Q: The target is the YjbR protein from Actinomycetes: MSATGDDVRAYALSLAETSEQFAWGMPIFRVAGKLFLTLPENETSMAVRCPAVDRDELVVAEPEKFWIAAHEANNPWVRVRLAALDDRDELEAIVLDSWRQAAPRHLLDDAE

The starting nanobody is: EVQLAESGGGLVEPGGSLRLSCAASGRTSSIIGMGWGRQAPGKQRELVATITADGFIKYVDSVKGRFTISRDNAKNTVYLQMNSLKPEDTAVYYCNALYWASDDLIKNSWGQGTQVTVSS

In silico complex, binder last:
């Protein structure tokens, strides 16, 4: 599928206690105040939380989908090329996983 | 932290040109983007030109075609070439950097500002 920034935005905002803010007009998303998602590069990609070990594996396994931006290399974040995603389920799984890494415990315990 | 040092402001006649420079220091490897804002008397500060680490450039409409932002990554320096200057461009111009302060904190840093005055 050709996922878009609007697809990401719609799903992210459906998640509990999630809000959109802007840094230099770049959409950034927080759950209960904690950053978990950005839409850089004029919304052609997204940046999501991803532990460094998992990130390295994703980049090796699927380099058409995942890469590491140089200015984010020291942070546990991975870039995702939206046009390369297979379907909406994949998009939502990636966004939800990032949200879960940032969400406070009470949101995780409510079957979310 | 990112520290910013601007230079290049001054007094010019309408239609003239100036080139602003801004050097970044500190956590420069974490810079998401750099840019320029301006604040005219009695107005709020507005970003007028930005360039991201990924190379995306944006301008406000009032400066499109007249101002050009560029950067030298090796020197962590951003430039604003200002051509065809008008009296309404008179403002204090501030360098701005957006950067990762930690793995979940994005911050802005602003420089001290440099005055640009366009008058006959």
């Amino acid at each position: 599928m050709s996922a878009t920034g609007d697809d990401v935005r719609a799903y992210a905002l459906s998640l509990a206690e999630t809000s959109e803010q802007f840094a230099w007009g770049m959409p950034i998303f927080r759950v209960a105040g904690k950053l978990f998602l950005t839409l850089p590069e004029n919304e052609t990609s997204m940046a999501v939380r991803c532990p460094a070990v998992d990130r390295d594996e994703l980049v090796v396994a699927e380099p058409e989908k995942f890469w590491i931006a140089a200015h984010e290399a020291n942070n546990p974040w991975v870039r995702v090329r939206l046009a390369a995603l297979d379907d909406r389920d994949e998009l939502e799984a990636i966004v939800l996983d990032s949200w879960r890494q940032a969400a406070p415990r009470h949101l995780l315990d409510d079957a979310e | 932290e990112v520290q910013l040092a601007e230079s290049g402001g001054g007094l010019v006649e309408p239609g003239g040109s100036l080139r602003l420079s801004c050097a970044a220091s500190g956590r420069t490897s974490s810079i998401i983007g750099m840019g320029w804002g301006r604040q005219a008397p009695g107005k709020q500060r507005e970003l007028v030109a930005t360039i991201t680490a990924d190379g995306f450039i944006k301008y406000v409409d009032s400066v499109k075609g007249r101002f050009t932002i560029s950067r030298d990554n090796a020197k962590n320096t951003v430039y604003l070439q200002m051509n065809s200057l008008k009296p309404e461009d008179t403002a204090v111009y501030y360098c701005n950097a957006l950067y990762w302060a930690s793995d979940d904190l994005i911050k802005n840093s602003w420089g001290q500002g440099t005055q640009v005055t366009v008058s006959s």

A: All structures and outcomes here are computed predictions, and none is an experimental measurement.

Q: What happens with Ser102→Phe and Asp103→Gly in the binder's CDR3?

A: The variant ranks lower than the starting design, which stays the incumbent. Ser102 only grazes target Asn75, but Asp103 rests against target Asn75 and Pro76 and makes a backbone hydrogen bond to Trp77. Glycine may loosen this stretch, though the variant has no reliable pose to confirm that.

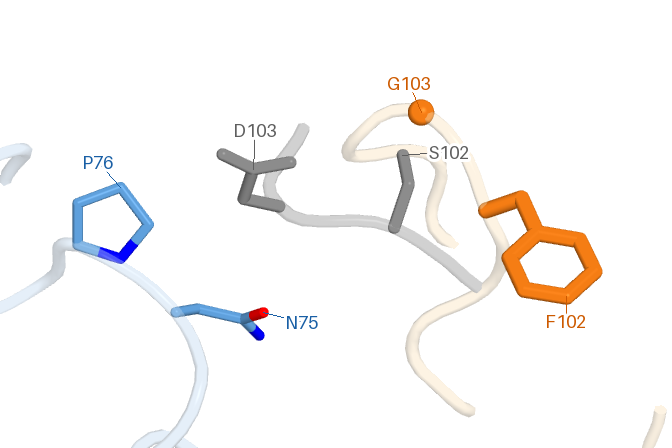
Asp103→Gly and Ser102→Phe are overlaid on the earlier pose near target Asn75 and Pro76, with old side chains gray, new ones orange and target residues blue. These views use one predicted model apiece and draw its polar contacts as dashes; a bond that most other predictions lack is treated as absent in the text.

Q: And Thr50→Trp with Asp54→Tyr, in CDR2?

A: This pair ranks lower. In the incumbent, Thr50 touches target Trp24, and Asp54 forms a salt bridge with target Arg79. Tyrosine gives up that charge and tryptophan could crowd Trp24, but neither new ring can be placed with confidence.

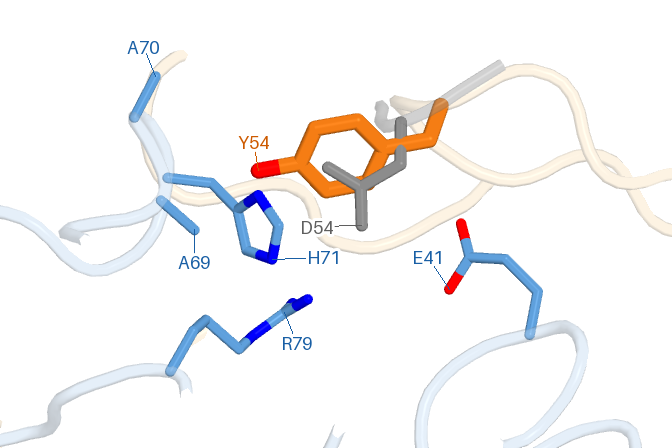
Asp54→Tyr is shown with target Glu41, His71 and Arg79.

Q: How about Gly33→Ala in CDR1 and Asp104→Asn in CDR3?

A: It ranks lower than the incumbent. Gly33 just reaches target Trp24, while Asp104 lies against target Lys34 and forms a salt bridge with Arg49. The new pose is uncertain, but a neutral amide plausibly suits this basic patch less well than an acid.

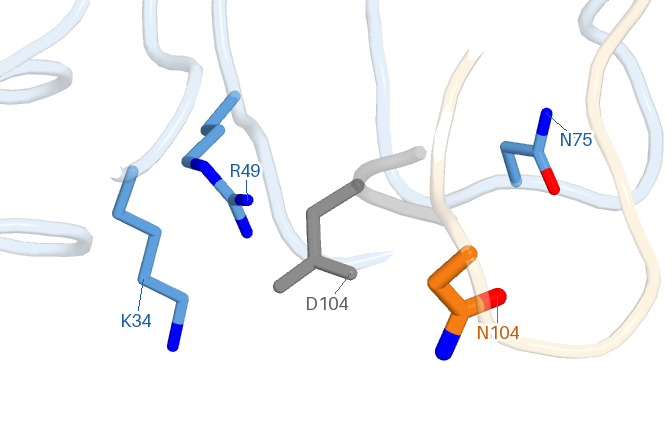
Asp104→Asn is laid onto the earlier pose beside target Lys34 and Arg49.

Q: What do Asp54→Gly in CDR2 and Ile106→Val in CDR3 do?

A: They lower the rank. Both trim contacting side chains: Asp54 meets target Glu41 and Arg79, and Ile106 leans on target Leu35. The lost salt bridge or reduced hydrophobic contact could be responsible, though no dependable pose emerges.

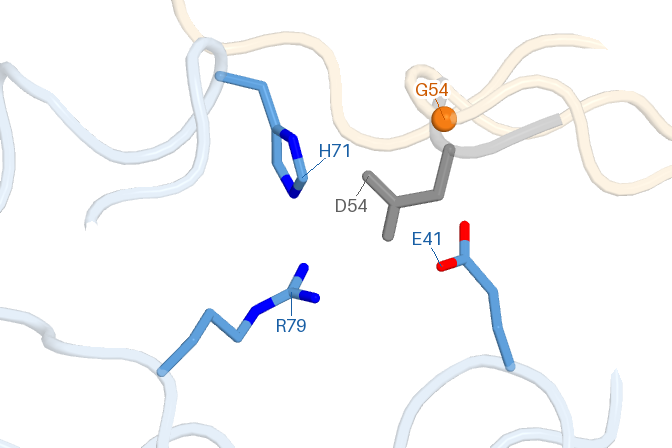
Asp54→Gly appears with target Glu41, His71 and Arg79.

Q: What about Ala53→Leu in CDR2 with Ser102→Thr in CDR3?

A: That variant also ranks lower. Ala53 sits against target His71, and Ser102 brushes target Asn75. Leucine may be too large for the spot beside His71, although its own contacts are unresolved.

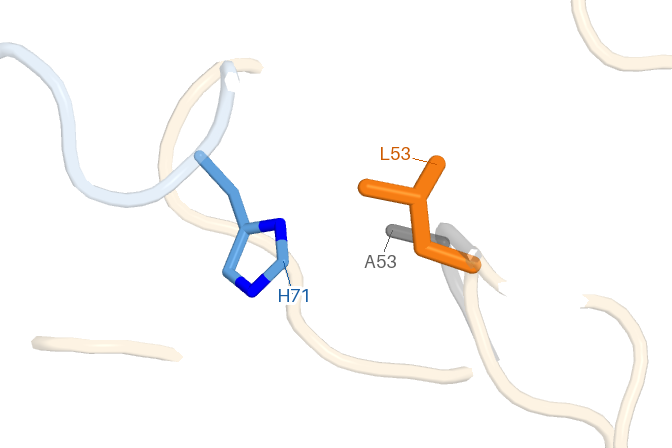
Ala53→Leu is drawn beside target His71.

Q: And Gly35→Ser in CDR1 with Leu98→Ile in CDR3?

A: The rank is lower. Gly35 skims target Trp24, and Leu98 contacts both that ring and target Ala23. Adding a hydroxyl group or branching nearer the backbone might disturb the fit, but the modelled complex is too uncertain to say.

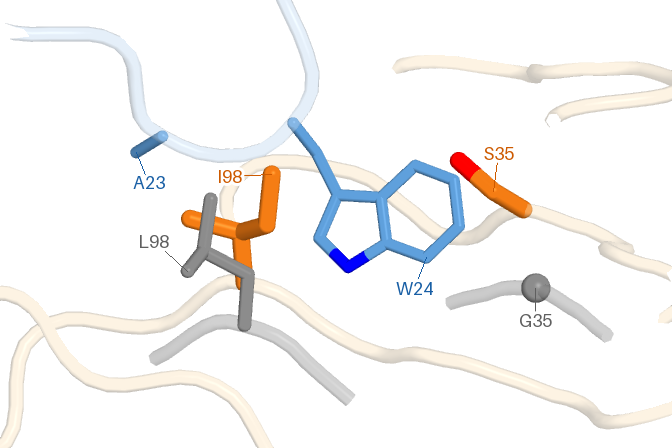
Leu98→Ile and Gly35→Ser are shown with target Ala23 and Trp24.

Q: How does Ile31→Gln in CDR1 fare with Leu98→Phe?

A: It ranks lower. Ile31 has only a marginal contact with target His71, whereas Leu98 lies directly against target Ala23 and Trp24. A rigid phenyl ring may fit poorly there, though there is no trustworthy pose and either swap could matter.

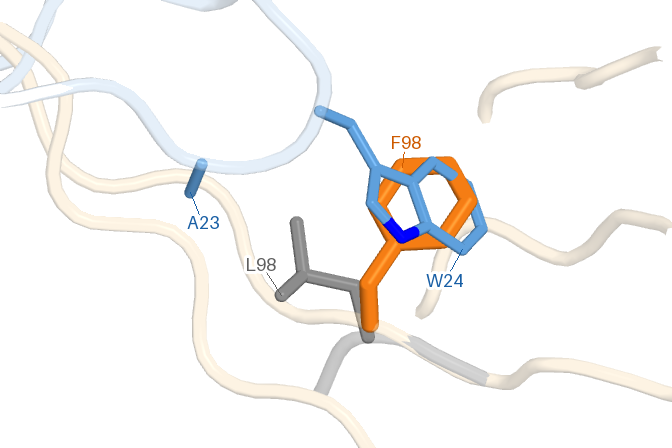
Leu98→Phe is superimposed on the earlier pose next to target Ala23 and Trp24.

Q: What of Ser30→Gln and Gly33→Val, both in CDR1?

A: Together they rank lower, so the starting design remains the incumbent. Ser30 lightly touches target His71, as Gly33 does target Trp24. The new contacts cannot be assigned, but valine may need room that position 33 lacks.

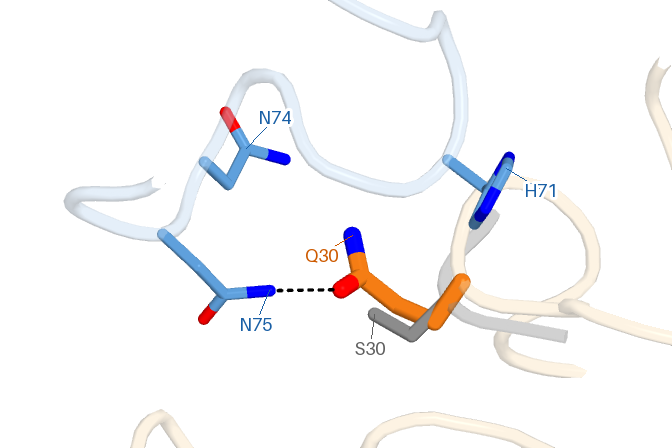
Ser30→Gln appears with target His71, Asn74 and Asn75.

Q: What happens with Thr52→Trp in CDR2 and Asp103→Glu in CDR3?

A: This variant ranks higher and becomes the incumbent, carrying both swaps forward. Thr52 has no consistent contact, whereas Trp52 reaches target Trp24 and Met26, nonpolar partners well suited to a broad indole ring. Glu103 preserves the contacts with target Asn75 and Pro76 and the backbone hydrogen bond to Trp77. Binder Phe56 loses its contact with target Glu41. The added packing at 52 is the likelier source of the gain, but neither swap is tested alone.

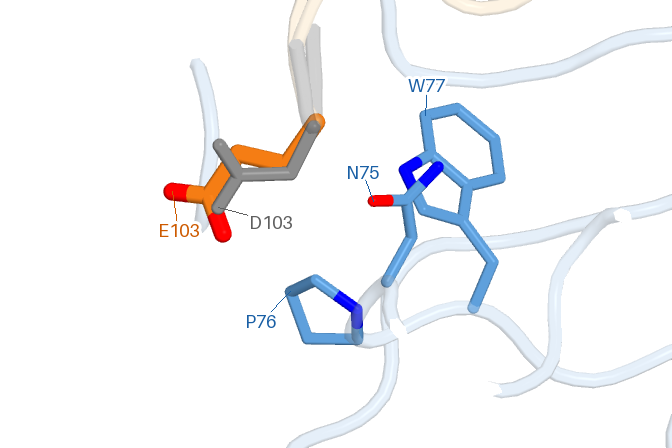
Asp103→Glu is shown with target Asn75, Pro76 and Trp77.

Q: And Asn96→Asp with Leu98→Met, in CDR3?

A: It ranks about level with the incumbent, and neither swap is kept. Asp96, like asparagine, touches target Trp24 and hydrogen bonds to it. Flexible Met98 covers target Ala23 and Trp24 as leucine does. Binder Asn108 loses its hydrogen bond to Trp24, but the largely preserved contacts may explain the tie.

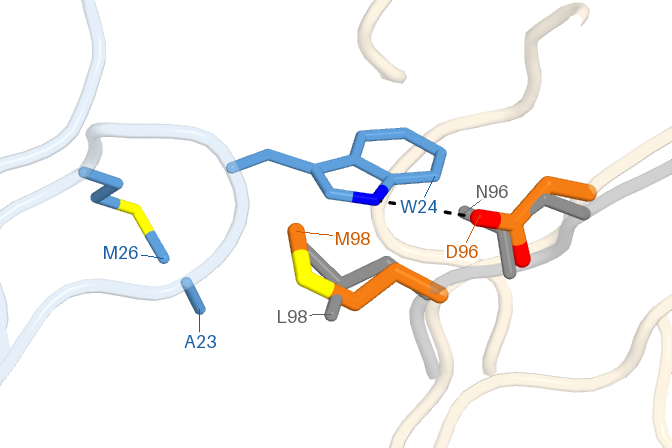
Leu98→Met and Asn96→Asp are drawn with target Ala23, Trp24 and Met26.

Q: How about Ser29→Ile in CDR1 and Ala97→Val in CDR3?

A: That pair ranks lower. Ser29 only brushes target Ala70 and His71, and Ala97 hardly reaches target Trp24. With no reliable pose for the variant, these faint contacts do not explain the drop.

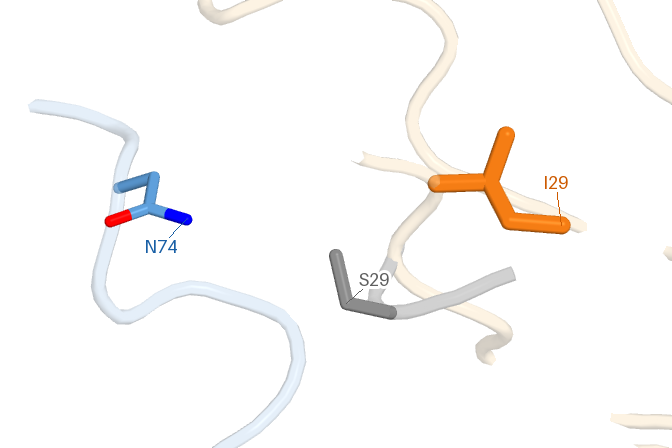
Ser29→Ile is overlaid on the earlier pose near target Asn74.

Q: What about Ser29→Ala with Gly33→Ile, in CDR1?

A: It ranks far lower. Both original residues sit at the limit of contact, Ser29 by target Ala70 and His71, and Gly33 by target Trp24. The new arrangement is uncertain, but isoleucine could intrude on space that Trp24 needs.

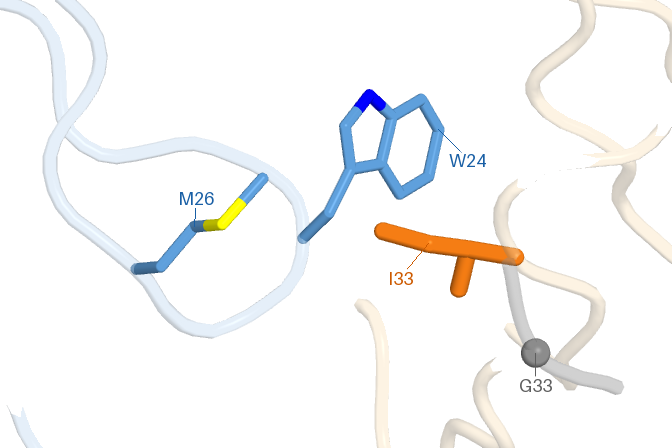
Gly33→Ile appears beside target Trp24 and Met26.

Q: What do Asn96→Arg and Trp100→Thr do in CDR3?

A: They send the rank far lower. Asn96 hydrogen bonds to target Trp24, and Trp100 spreads across target Leu35, Glu72 and Trp77, with a hydrogen bond to Glu72. No convincing pose results. Threonine presumably cannot cover that surface, and a long, charged arginine may not fit beside Trp24.

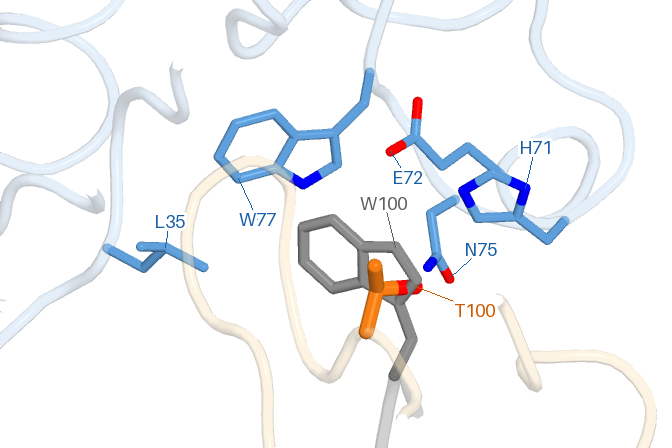
Trp100→Thr is laid onto the earlier pose among target Leu35, Glu72 and Trp77.

Q: And Leu98→Val with Trp100→Phe, in the same loop?

A: This too ranks far lower. Valine shortens the side chain facing target Ala23 and Trp24. Phenylalanine offers a smaller ring to target Leu35 and Trp77 and has no side-chain donor for Glu72. The new contacts are unresolved, but the result suggests that aromatic character alone may not suffice at 100.

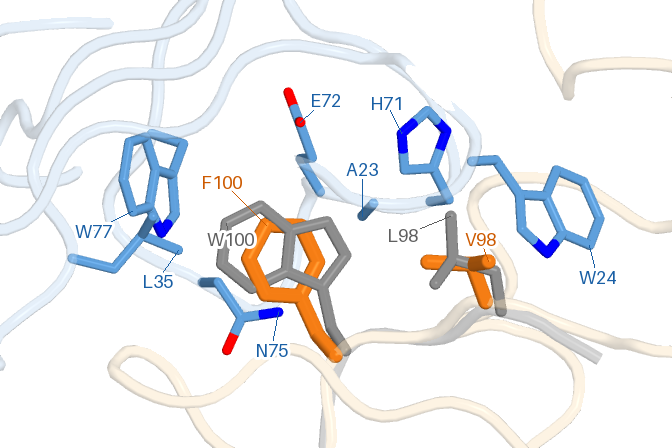
Trp100→Phe and Leu98→Val are shown with target Ala23, Trp24, Leu35, Glu72 and Trp77.

Q: How does Thr50→Glu in CDR2 fare with Glu103→Leu in CDR3?

A: The variant ranks lower. Glu50 still touches target Trp24, but brings a charge beside a mostly nonpolar ring, and binder framework residue Leu47 loses contact with that ring. Leu103 stays against target Asn75 and Pro76, yet the backbone hydrogen bond to Trp77 disappears. Either set of changes could account for the decline.

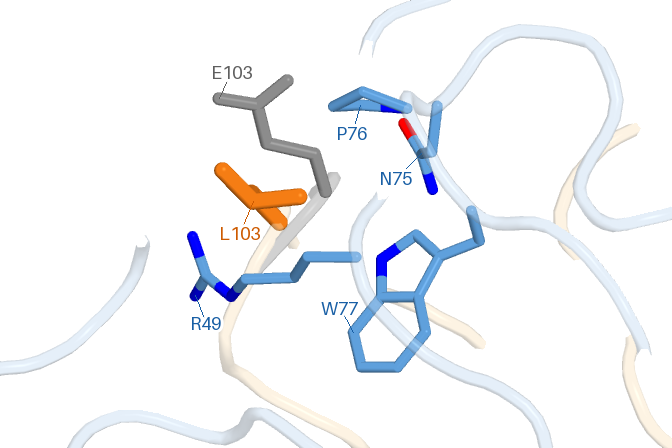
Glu103→Leu is drawn with target Arg49, Asn75, Pro76 and Trp77.

Q: What of Gly33→Met in CDR1 with Glu103→Val?

A: Its rank is far lower. Methionine adds bulk where glycine just reaches target Trp24, and branched valine might distort the backbone that bonds to target Trp77. Both ideas are inferences without a dependable pose. Alanine, valine, isoleucine and methionine at 33 all accompany lower ranks, though always alongside another swap.

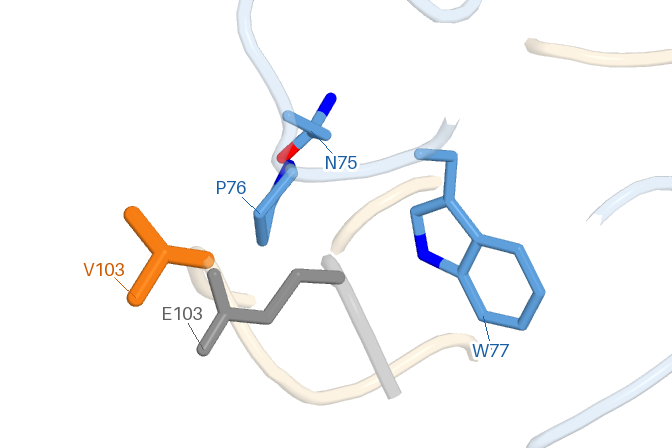
Glu103→Val appears with target Asn75, Pro76 and Trp77.

Q: What happens with Phe56→Tyr in CDR2 and Leu98→Gly in CDR3?

A: The variant ranks far higher, and both swaps pass into the new incumbent. Phe56 only grazes target Asn42, whereas Tyr56 lies against Glu41 and Asn42, a polar patch that may welcome its hydroxyl. Gly98 gives up leucine's packing against target Ala23 and Trp24, keeping just a faint touch on the ring.

Other contacts shift too. Binder Ile32 now meets target Trp24, and binder Trp52 extends to target Pro40 and Glu41. Binder Leu47 and Asn96 stop packing against Trp24, and binder Ile106 leaves target Leu35. Removing the side chain at 98 may let the binder settle differently, which isoleucine, phenylalanine, methionine and valine would not allow, but the credit cannot be split between the swaps.

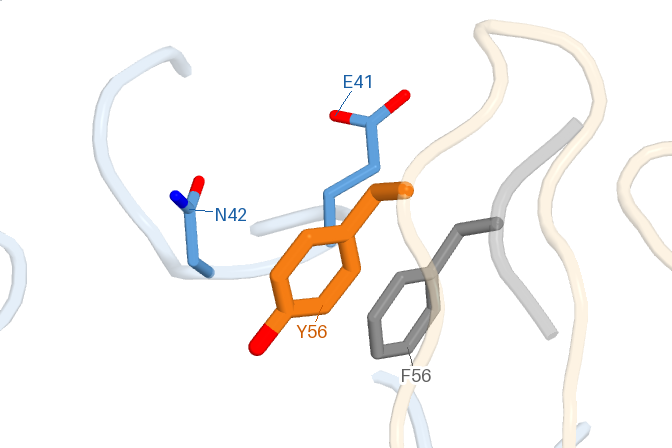
Phe56→Tyr is shown beside target Glu41 and Asn42.

Q: And Asp54→Leu in CDR2 with Asn108→Glu in CDR3?

A: This pair ranks higher and is carried forward. In the incumbent, Asp54 sits against the like-charged target Glu41 and no longer shows its early salt bridge to Arg79. Leu54 removes that repulsion and rests on target Trp67 and His71. Glu108 lies against target Trp24, which Asn108 by now scarcely reaches. Binder Glu103 loses a salt bridge to target Arg49.

The new packing and charge relief plausibly outweigh that loss. Simply removing the charge at 54 is no guarantee, since the glycine and tyrosine variants rank lower in the starting background.

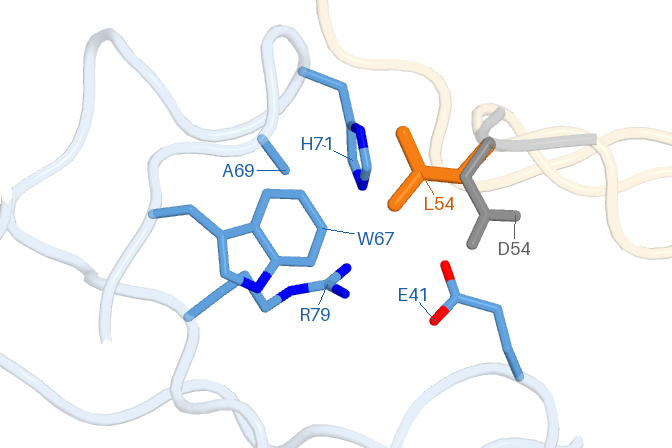
Asp54→Leu is drawn with target Glu41, Trp67, His71 and Arg79.

Q: Which design is best overall?

A: This last incumbent, which ranks far higher than the start and has a confidently predicted interface. It carries Thr52→Trp, Asp54→Leu, Phe56→Tyr, Leu98→Gly, Asp103→Glu and Asn108→Glu.

Its sequence is: EVQLAESGGGLVEPGGSLRLSCAASGRTSSIIGMGWGRQAPGKQRELVATIWALGYIKYVDSVKGRFTISRDNAKNTVYLQMNSLKPEDTAVYYCNAGYWASEDLIKESWGQGTQVTVSS

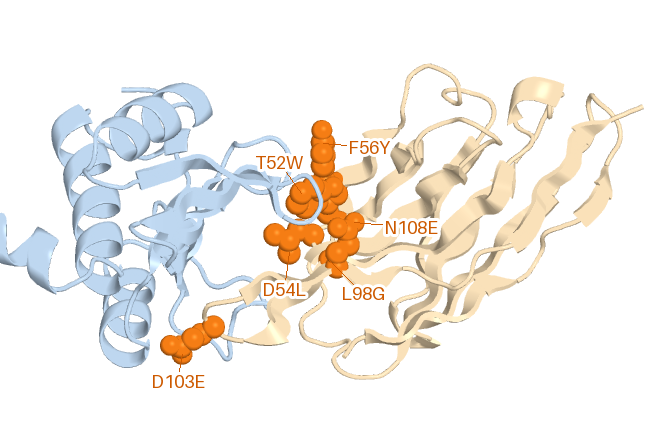
The whole final complex shows the target in pale blue and the binder in pale orange, with side chains that differ from the start as orange spheres.

Q: What does this target want from a binder?

A: The predictions favor surrounding target Trp24 without crowding it. Binder Ile32, Thr50, Trp52 and Glu108 lie against it, Asn96 supplies a hydrogen bond, and glycines at 33 and 98 appear to leave room.

In CDR2, they favor a large aromatic at 52 that also reaches target Met26 and Pro40, a small residue at 53 beside target His71, leucine at 54 against target Trp67, and tyrosine at 56 by target Glu41 and Asn42. In CDR3, they favor tryptophan at 100 across target Leu35, Thr38, Glu72 and Trp77, glutamate or aspartate at 103 with the backbone bond to Trp77 intact, and an acid at 104 for target Arg49.

They disfavor bulk at binder position 33, a large or charged residue at 50, a smaller one at 100, and glycine or an aliphatic side chain at 103. Because all the swaps come in pairs, each of these single-position preferences remains an inference.